# A nanobody against the helical surface of YciF

The target is protein YciF from Escherichia coli: MNMKTIEDVFIHLLSDTYSAEKQLTRALAKLARATSNEKLSQAFHAHLEETHGQIERIDQVVESESNLKIKRMKCVAMEGLIEEANEVIESTEKNEVRDAALIAAAQKVEHYEIASYGTLATLAEQLGYRKAAKLLKETLEEEKATDIKLTDLAINNVNKKAENKA

The starting nanobody (VHH) has 124 residues: QVQLQESGGGLVQPGGSLRLSCAASGFTSKYGVMSWVRQAPGEGREWVSDIFISHDFTFYADSVKGRFTIARDNVKNTLYLLMDSLKSDDTAVYYCARGKWSSFFPLEEDADHWGQGTQVTVSS

The two are predicted to dock like this:
């Protein structure tokens, strides 16, 4: 079905984002195992836990409005982002250089999610879905916080150690 | 209403062992992180260990690796910290804490709930 209304766009993006989150839960354990820095490993495990909670929150969004449902689809963008992260693993040794590259891959994922949830929150507001908008904004703030923490980890712990590798 | 209550603290000699417990109730989500955090006199809080509710992954501060074990009993909804080979540097108030699912340290920045703490004193 073609997207003809703002509600159609919202349902499509919500469904796409749901797929993205499910894909990410399957990928994060591998990413955590591939890292050499323990704080980065903990960050990936923490994000896995957070992603499960964010999937629960999408279910709450769907329950908050009777005409919302998740359509079956596969998020192509997240599939590509995960493949790029796998390519980092395949092309590096388990060391600080890999860790720096994995942070970069993870931040791309976070920025994709920031864009997705930012749009979802805005569309929910425009559609008058007040509870859905609040829930989506909670996830948006979590993704922004994760991005900031990944930047801090890169600057203060991981990239500094990779820079010093000789 | 989420509630966290620690117990099991006390006075112990160097080299001794102690088991801390944290009774937890009122969780609404099946996901999140539980932590032990300690605070020595006159110092800031120091993260000790994490356990993720959804899986068995655990993490430890370097200062306690190999000596402390975090565990969770899902049936009793209780968090444990088994402390072996205790040192005077381990003297602190030990807090049980829960965050949603963020553990970009320190946990106190992300924690929703804290217990009241239990005193552990290691002295000869």
């Amino acid at each position: 079905m073609n997207m003809k209304t703002i509600e159609d766009v919202f349902i499509h993006l919500l469904s796409d984002t749901y797929s993205a989150e499910k894909q990410l839960t399957r990928a994060l354990a591998k990413l955590a195992r591939a890292t050499s820095n323990e704080k980065l490993s903990q960050a990936f495990h923490a994000h896995l836990e957070e992603t499960h909670g964010q999937i629960e929150r999408i279910d709450q969004v769907v329950e908050s409005e009777s005409n919302l449902k998740i359509k079956r689809m596969k998020c192509v963008a997240m599939e590509g982002l995960i493949e790029e992260a796998n390519e980092v693993i395949e092309s590096t040794e388990k060391n600080e250089v890999r860790d720096a590259a994995l942070i970069a891959a993870a931040q791309k994922v976070e920025h994709y999610e920031i864009a997705s949830y930012g749009t979802l929150a805005t569309l929910a507001e425009q559609l008058g879905y007040r509870k859905a908008a609040k829930l989506l904004k909670e996830t948006l703030e979590e993704e922004k916080a994760t991005d900031i923490k990944l930047t801090d980890l890169a600057i203060n712990n991981v990239n500094k150690k990779a820079e010093n590798k000789a | 209403q989420v509630q966290l209550q620690e117990s099991g603290g006390g006075l112990v000699q160097p080299g001794g062992s102690l088991r801390l417990s944290c009774a937890a109730s009122g969780f609404t989500s099946k996901y999140g992180v539980m932590s032990w955090v300690r605070q020595a006199p006159g110092e800031g809080r120091e993260w000790v260990s994490d356990i993720f509710i959804s899986h068995d992954f655990t993490f430890y501060a370097d200062s306690v690796k190999g000596r402390f074990t975090i565990a969770r009993d899902n049936v009793k909804n209780t968090l444990y910290l088994l402390m072996d080979s205790l040192k005077s540097d381990d003297t602190a108030v030990y807090y049980c804490a829960r965050g949603k699912w963020s553990s970009f340290f320190p946990l106190e920045e992300d924690a929703d709930h804290w217990g009241q703490g239990t005193q552990v004193t290691v002295s000869s």

The site lies on helices. The target stretch from E38 to R57 is rich in glutamates, interspersed with Q42, H45, H52 and the small A43 and A46, while E142, K149 and L150 contribute from further along the chain. Numbering is sequential along each chain and follows no antibody scheme.

All structures and binding changes here are computed predictions, not observations. Each step modifies the working design, the best so far, and only improvements are carried forward.

## CDR2 and its neighbouring loops

Step 1 makes the substitutions F52N/I53N/K100Y, and predicted binding moves downward. Two hydrophobic CDR2 side chains become amides, and CDR3 loses a charge. Neither the start nor this variant docks reliably, so contacts cannot explain the decline.

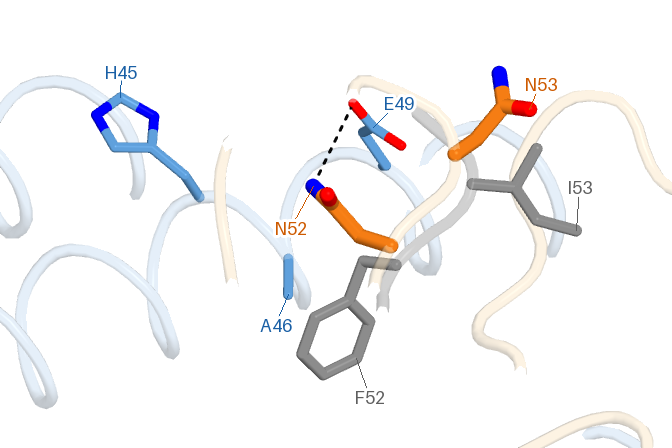
F52N/I53N near target H45, A46 and E49, with the old binder overlaid on the new pose, old side chains gray, new ones orange and target residues blue. Dashes in these pictures mark polar contacts in a single prediction; a bond that most other predictions lack is treated as absent in the text.

When K30H/F52K/F105H is modeled in step 2, the complex is destabilized. Lysine might seem suited to an acidic surface, but the binder's placement remains uncertain, and no contact can be assigned to it.

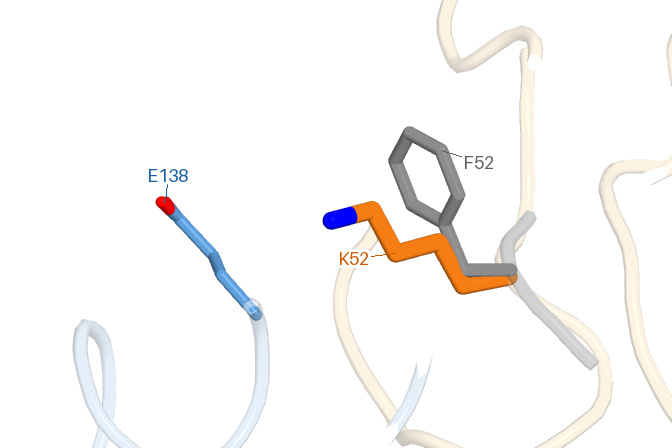
F52K near target E138, with the binders overlaid.

Applied in step 3, F52Y/S102A/P106R is predicted to benefit binding, and it gives the new working design. A credible pose emerges in which binder Y52 lies against target Q42, A46 and E49 and hydrogen-bonds to Q42. Tyrosine plausibly suits this patch by combining a broad ring with a polar tip. Binder A102 only grazes the target and R106 makes no lasting contact, but either could shape CDR3, so the credit cannot be divided.

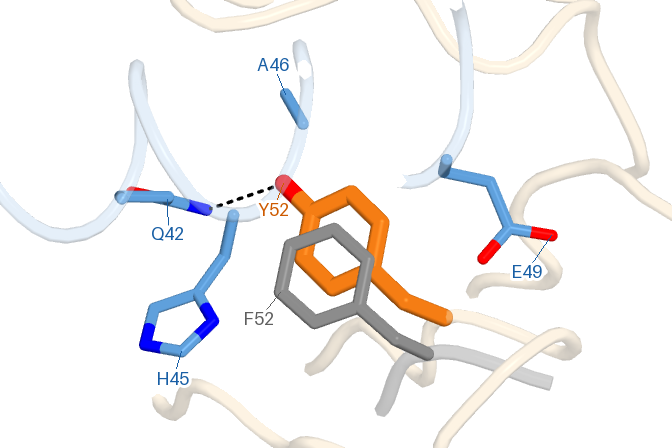
F52Y with target Q42, H45, A46 and E49.

In step 4, H55T/W101Y improves predicted affinity over the working design, and both substitutions stay. Binder H55 hydrogen-bonds to target H45 and rests on L48, whereas threonine only brushes that area. Binder W101 spreads across target E49, E50, G53, R57 and E142. Tyrosine covers just E50 and E142, exchanging a hydrogen bond to the E50 backbone for one to E142. Polar fit may matter more here than area covered.

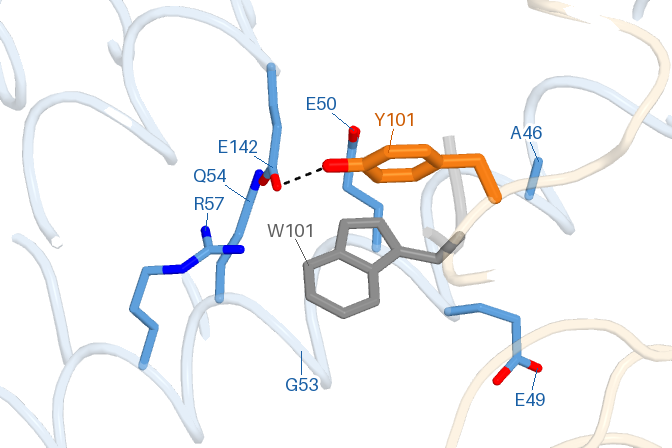
W101Y with target residues including E50, R57 and E142.

## The flanks at target K149 and E49

Step 5 introduces S103I/D110E, and the predicted direction is downward. Binder E110 forms a salt bridge with target K149 that the shorter aspartate lacks, while position 103 holds no stable contact in either form. However, binder Y101 leaves target E50 and E142 for A46, a change that may outweigh the new bridge.

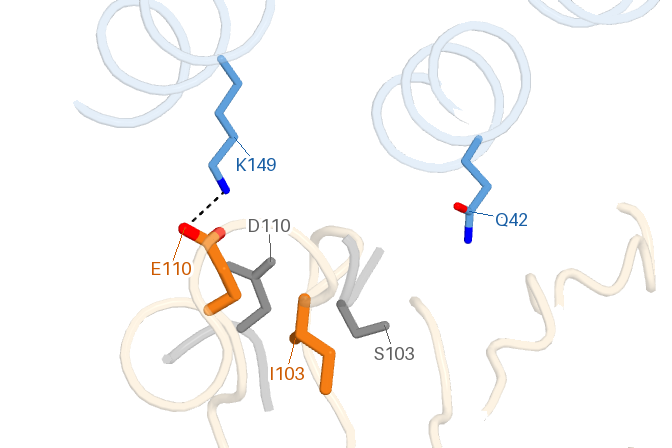
S103I/D110E with target Q42 and K149.

When A102Y/F105A is modeled in step 6, the stability of the complex is essentially unaffected. Binder Y102 reaches target E49 and E50, where alanine only skims A46, but trimming binder F105 gives up most of its contact with target K149. The pose shifts, and gains and losses may cancel.

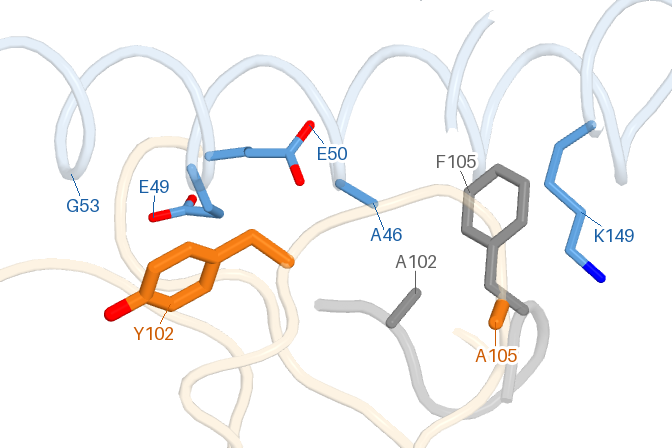
A102Y/F105A near target E49, E50 and K149, with the binders overlaid.

Applied in step 7, I53F/D110E is predicted to strengthen binding, and the pair joins the working design. Binder I53 scarcely meets target E49, whereas F53 hydrogen-bonds to it through the main chain, so the ring may act by positioning the loop. Binder E110 again gains the bridge to target K149. Since that bridge also accompanies the decline in step 5, it does not guarantee a gain.

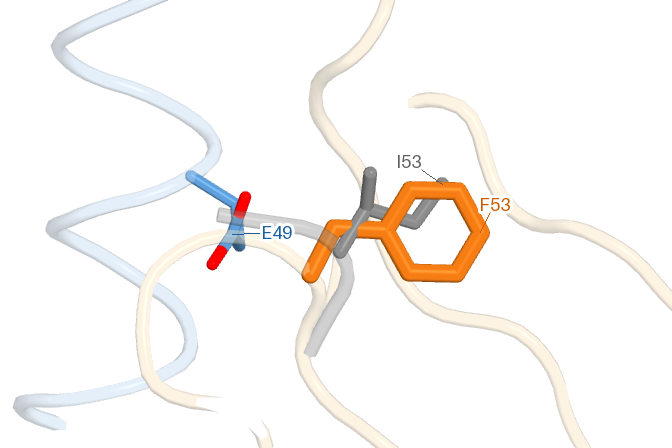
I53F beside target E49.

## The edges at target E56 and E38

Step 8 brings Y31P/F57H/F59L, and predicted binding falls steeply. Binder Y31 covers target H52 and E56, but proline retains only H52, and binder S29 loses its hydrogen bond to target E56. Binder H57 preserves the contact with target H45, while binder L59 keeps target Q42 and releases E38. Reduced aromatic coverage and proline's constraint on the backbone are both plausible causes.

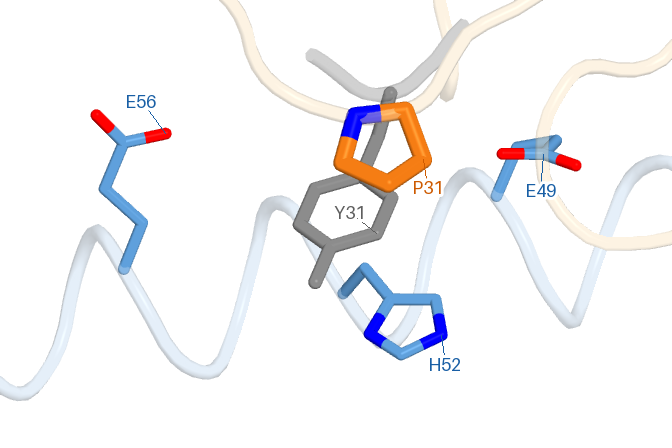
Y31P with target E49, H52 and E56.

When Y31K/A102W is modeled in step 9, the complex is less stable. Binder K31 stays against target H52 and forms a salt bridge with E56, and binder W102 reaches target E50 and E142, which alanine does not. These attractive contacts do not explain the result, although losing the hydrogen bond from binder S29 to target E56 may contribute.

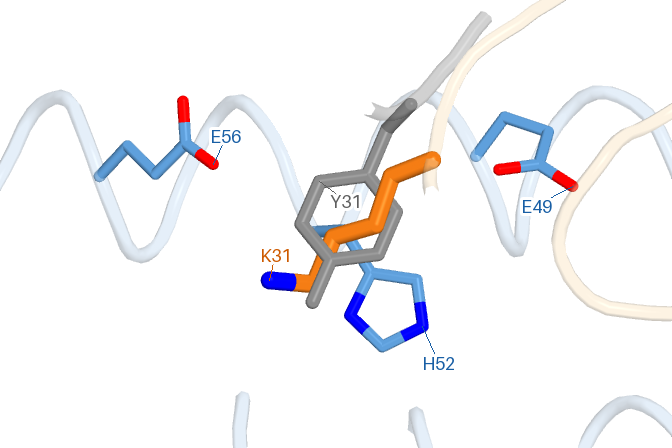
Y31K with target E49, H52 and E56.

Applied in step 10, S103I/E109D is predicted to be neutral. Binder S103 only grazes target K149, and I103, E109 and D109 have no persistent target partner, consistent with peripheral roles in this pose.

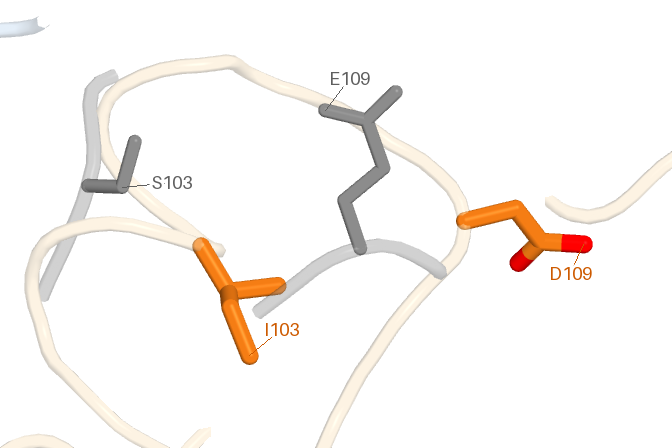
S103I/E109D with the binders overlaid and no target residue close enough to draw.

In step 11, F59V/A102E/F105E brings a decline in predicted affinity. Binder F59 rests on target E38 and Q42, and binder F105 on target K39, but their replacements hardly reach these partners. Binder E102 gains a salt bridge to target K149, while the links from binder K65 to target E38 and binder D50 to target Q42 disappear. Adding negative charge beside an acidic surface may compound the lost packing.

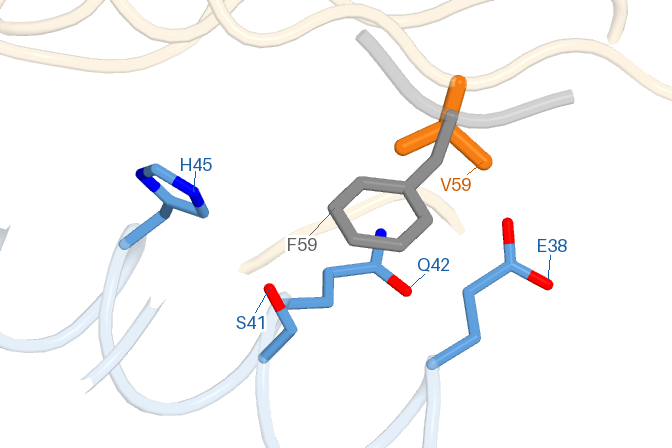
F59V with target E38, S41, Q42 and H45.

## The helix face from target Q42 to E49

Step 12 makes D56G/S103I, and computed binding moves downward. Binder position 56 has no lasting contact before or after. This time I103 settles against target A43, T146 and K149, but the pose shifts and binder D50 and Y52 both lose target Q42. The new packing appears a poor exchange for those hydrogen bonds.

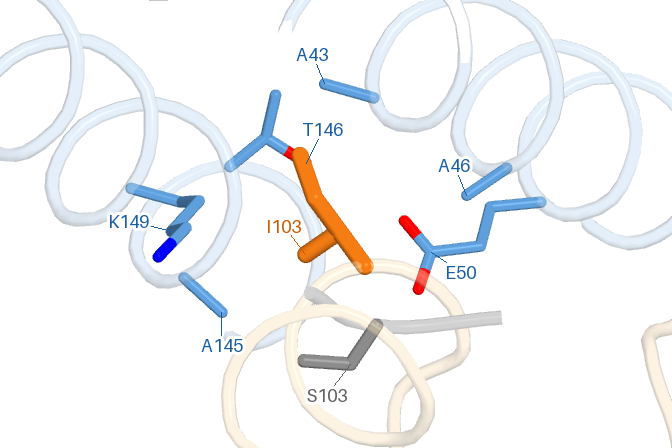
S103I with target residues including A43, E50, T146 and K149.

When Y31L/G32Y is modeled in step 13, the complex is strongly destabilized and no reliable pose remains. In the working design, binder Y31 covers target H52 and E56, and the binder's G32 backbone hydrogen-bonds to target E49. A bulky ring in place of glycine could prevent that close approach, although its effect cannot be separated from the loss of Y31.

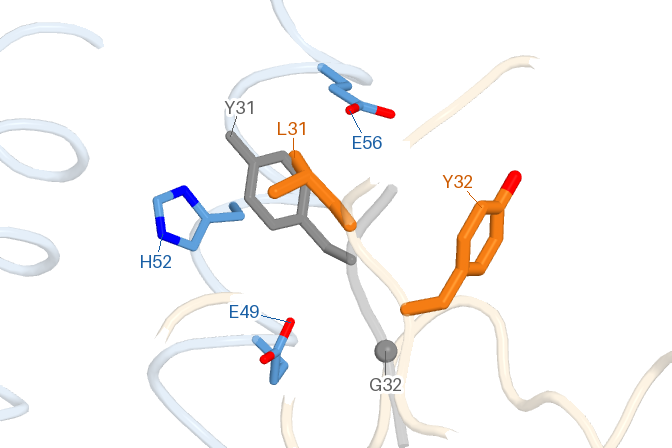
Y31L/G32Y with target E49, H52 and E56.

Applied in step 14, Y52H/F57Q/F105D is predicted to be severely detrimental. The substitutions remove the binder's Y52 from target Q42, H45, A46 and E49, its F57 from target H45, and its F105 from target K39. The variant cannot be placed with confidence, suggesting that these more polar replacements together fail to supply the packing of the original rings.

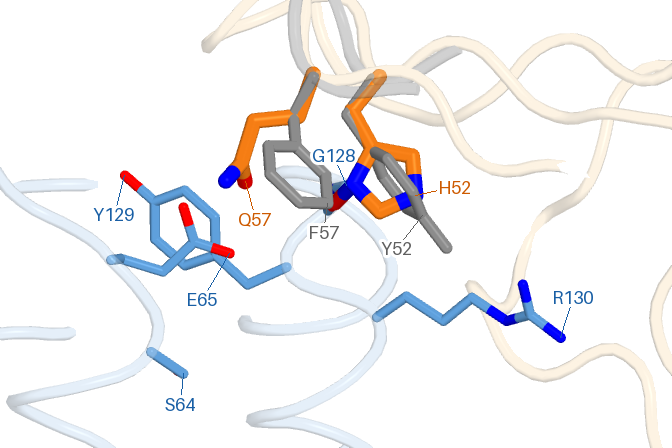
Y52H/F57Q near target S64, E65, G128, Y129 and R130, with the binders overlaid.

## The aromatic residues of CDR3

In step 15, F104G/F105A produces no clear departure from the working design in predicted affinity. Binder F104 lies on target A43 and K149, and binder F105 on target K39, while neither replacement holds a contact. The pose shifts, and binder K100 meets target E50 and forms a salt bridge with E142, which may compensate.

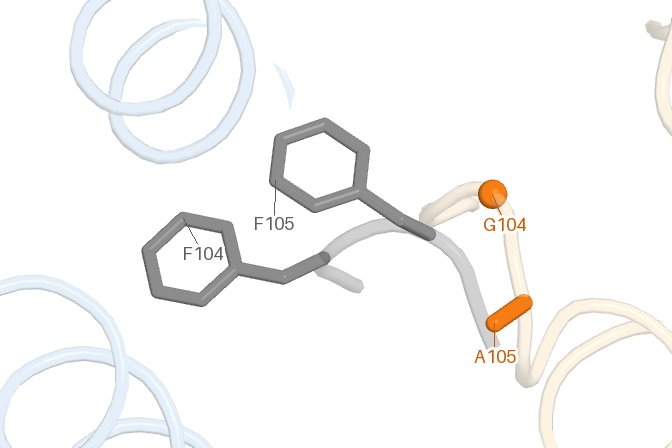
F104G/F105A with the binders overlaid and no target residue within drawing range.

Step 16 introduces S29F/T55S/Y101H, and predicted binding stays about level. Binder F29 loses serine's hydrogen bond to target E56, but binder Y31 supplies one instead. Binder S55 retains the bond to target H45. Binder H101 gives up tyrosine's packing on target E50 while hydrogen-bonding to E142. The same polar partners remain largely satisfied, which may explain the tolerance.

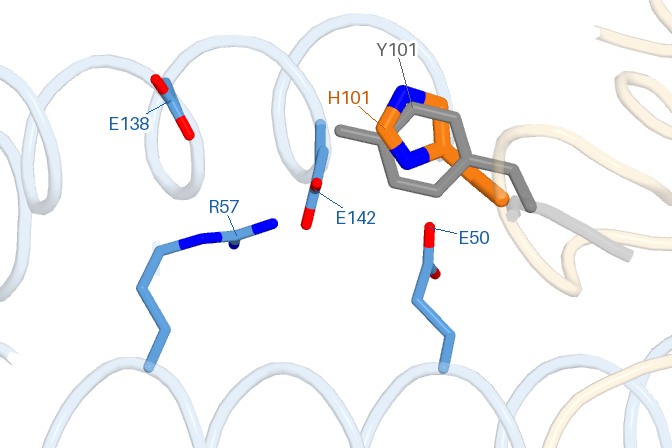
Y101H with target E50, R57, E138 and E142.

## The assembled interface

The best design overall comes from step 7 and carries F52Y/I53F/H55T/W101Y/S102A/P106R/D110E. It is predicted to bind far better than the start, with moderate confidence in the modeled interface.

Its sequence is: QVQLQESGGGLVQPGGSLRLSCAASGFTSKYGVMSWVRQAPGEGREWVSDIYFSTDFTFYADSVKGRFTIARDNVKNTLYLLMDSLKSDDTAVYYCARGKYASFFRLEEEADHWGQGTQVTVSS

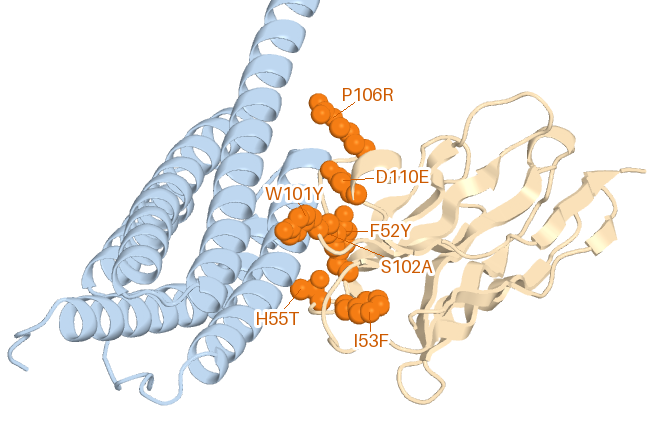
The whole final complex, with the target pale blue, the binder pale orange and side chains that differ from the start as orange spheres.

The predictions favor aromatic rings laid along the target's helical surface and supported by hydrogen bonds. Binder Y52 sits centrally, sharing target Q42 with binder D50, while the binder's Y31, F57 and F59 extend the coverage. The backbones of binder G32, F53 and S54 engage target E49. Because substitutions always come in groups, preferences at single positions remain inferences.

Around this core, the models favor a small hydroxyl side chain at binder position 55, a ring able to hydrogen-bond at 101, and a donor for target E56. Glutamate at binder position 110 can reach target K149, while the binder's rings at 104 and 105 appear dispensable.

The predictions argue against stripping the CDR1 and CDR2 aromatics, crowding binder G32, or accepting new packing and salt bridges at the expense of the hydrogen bonds to target Q42 and E56.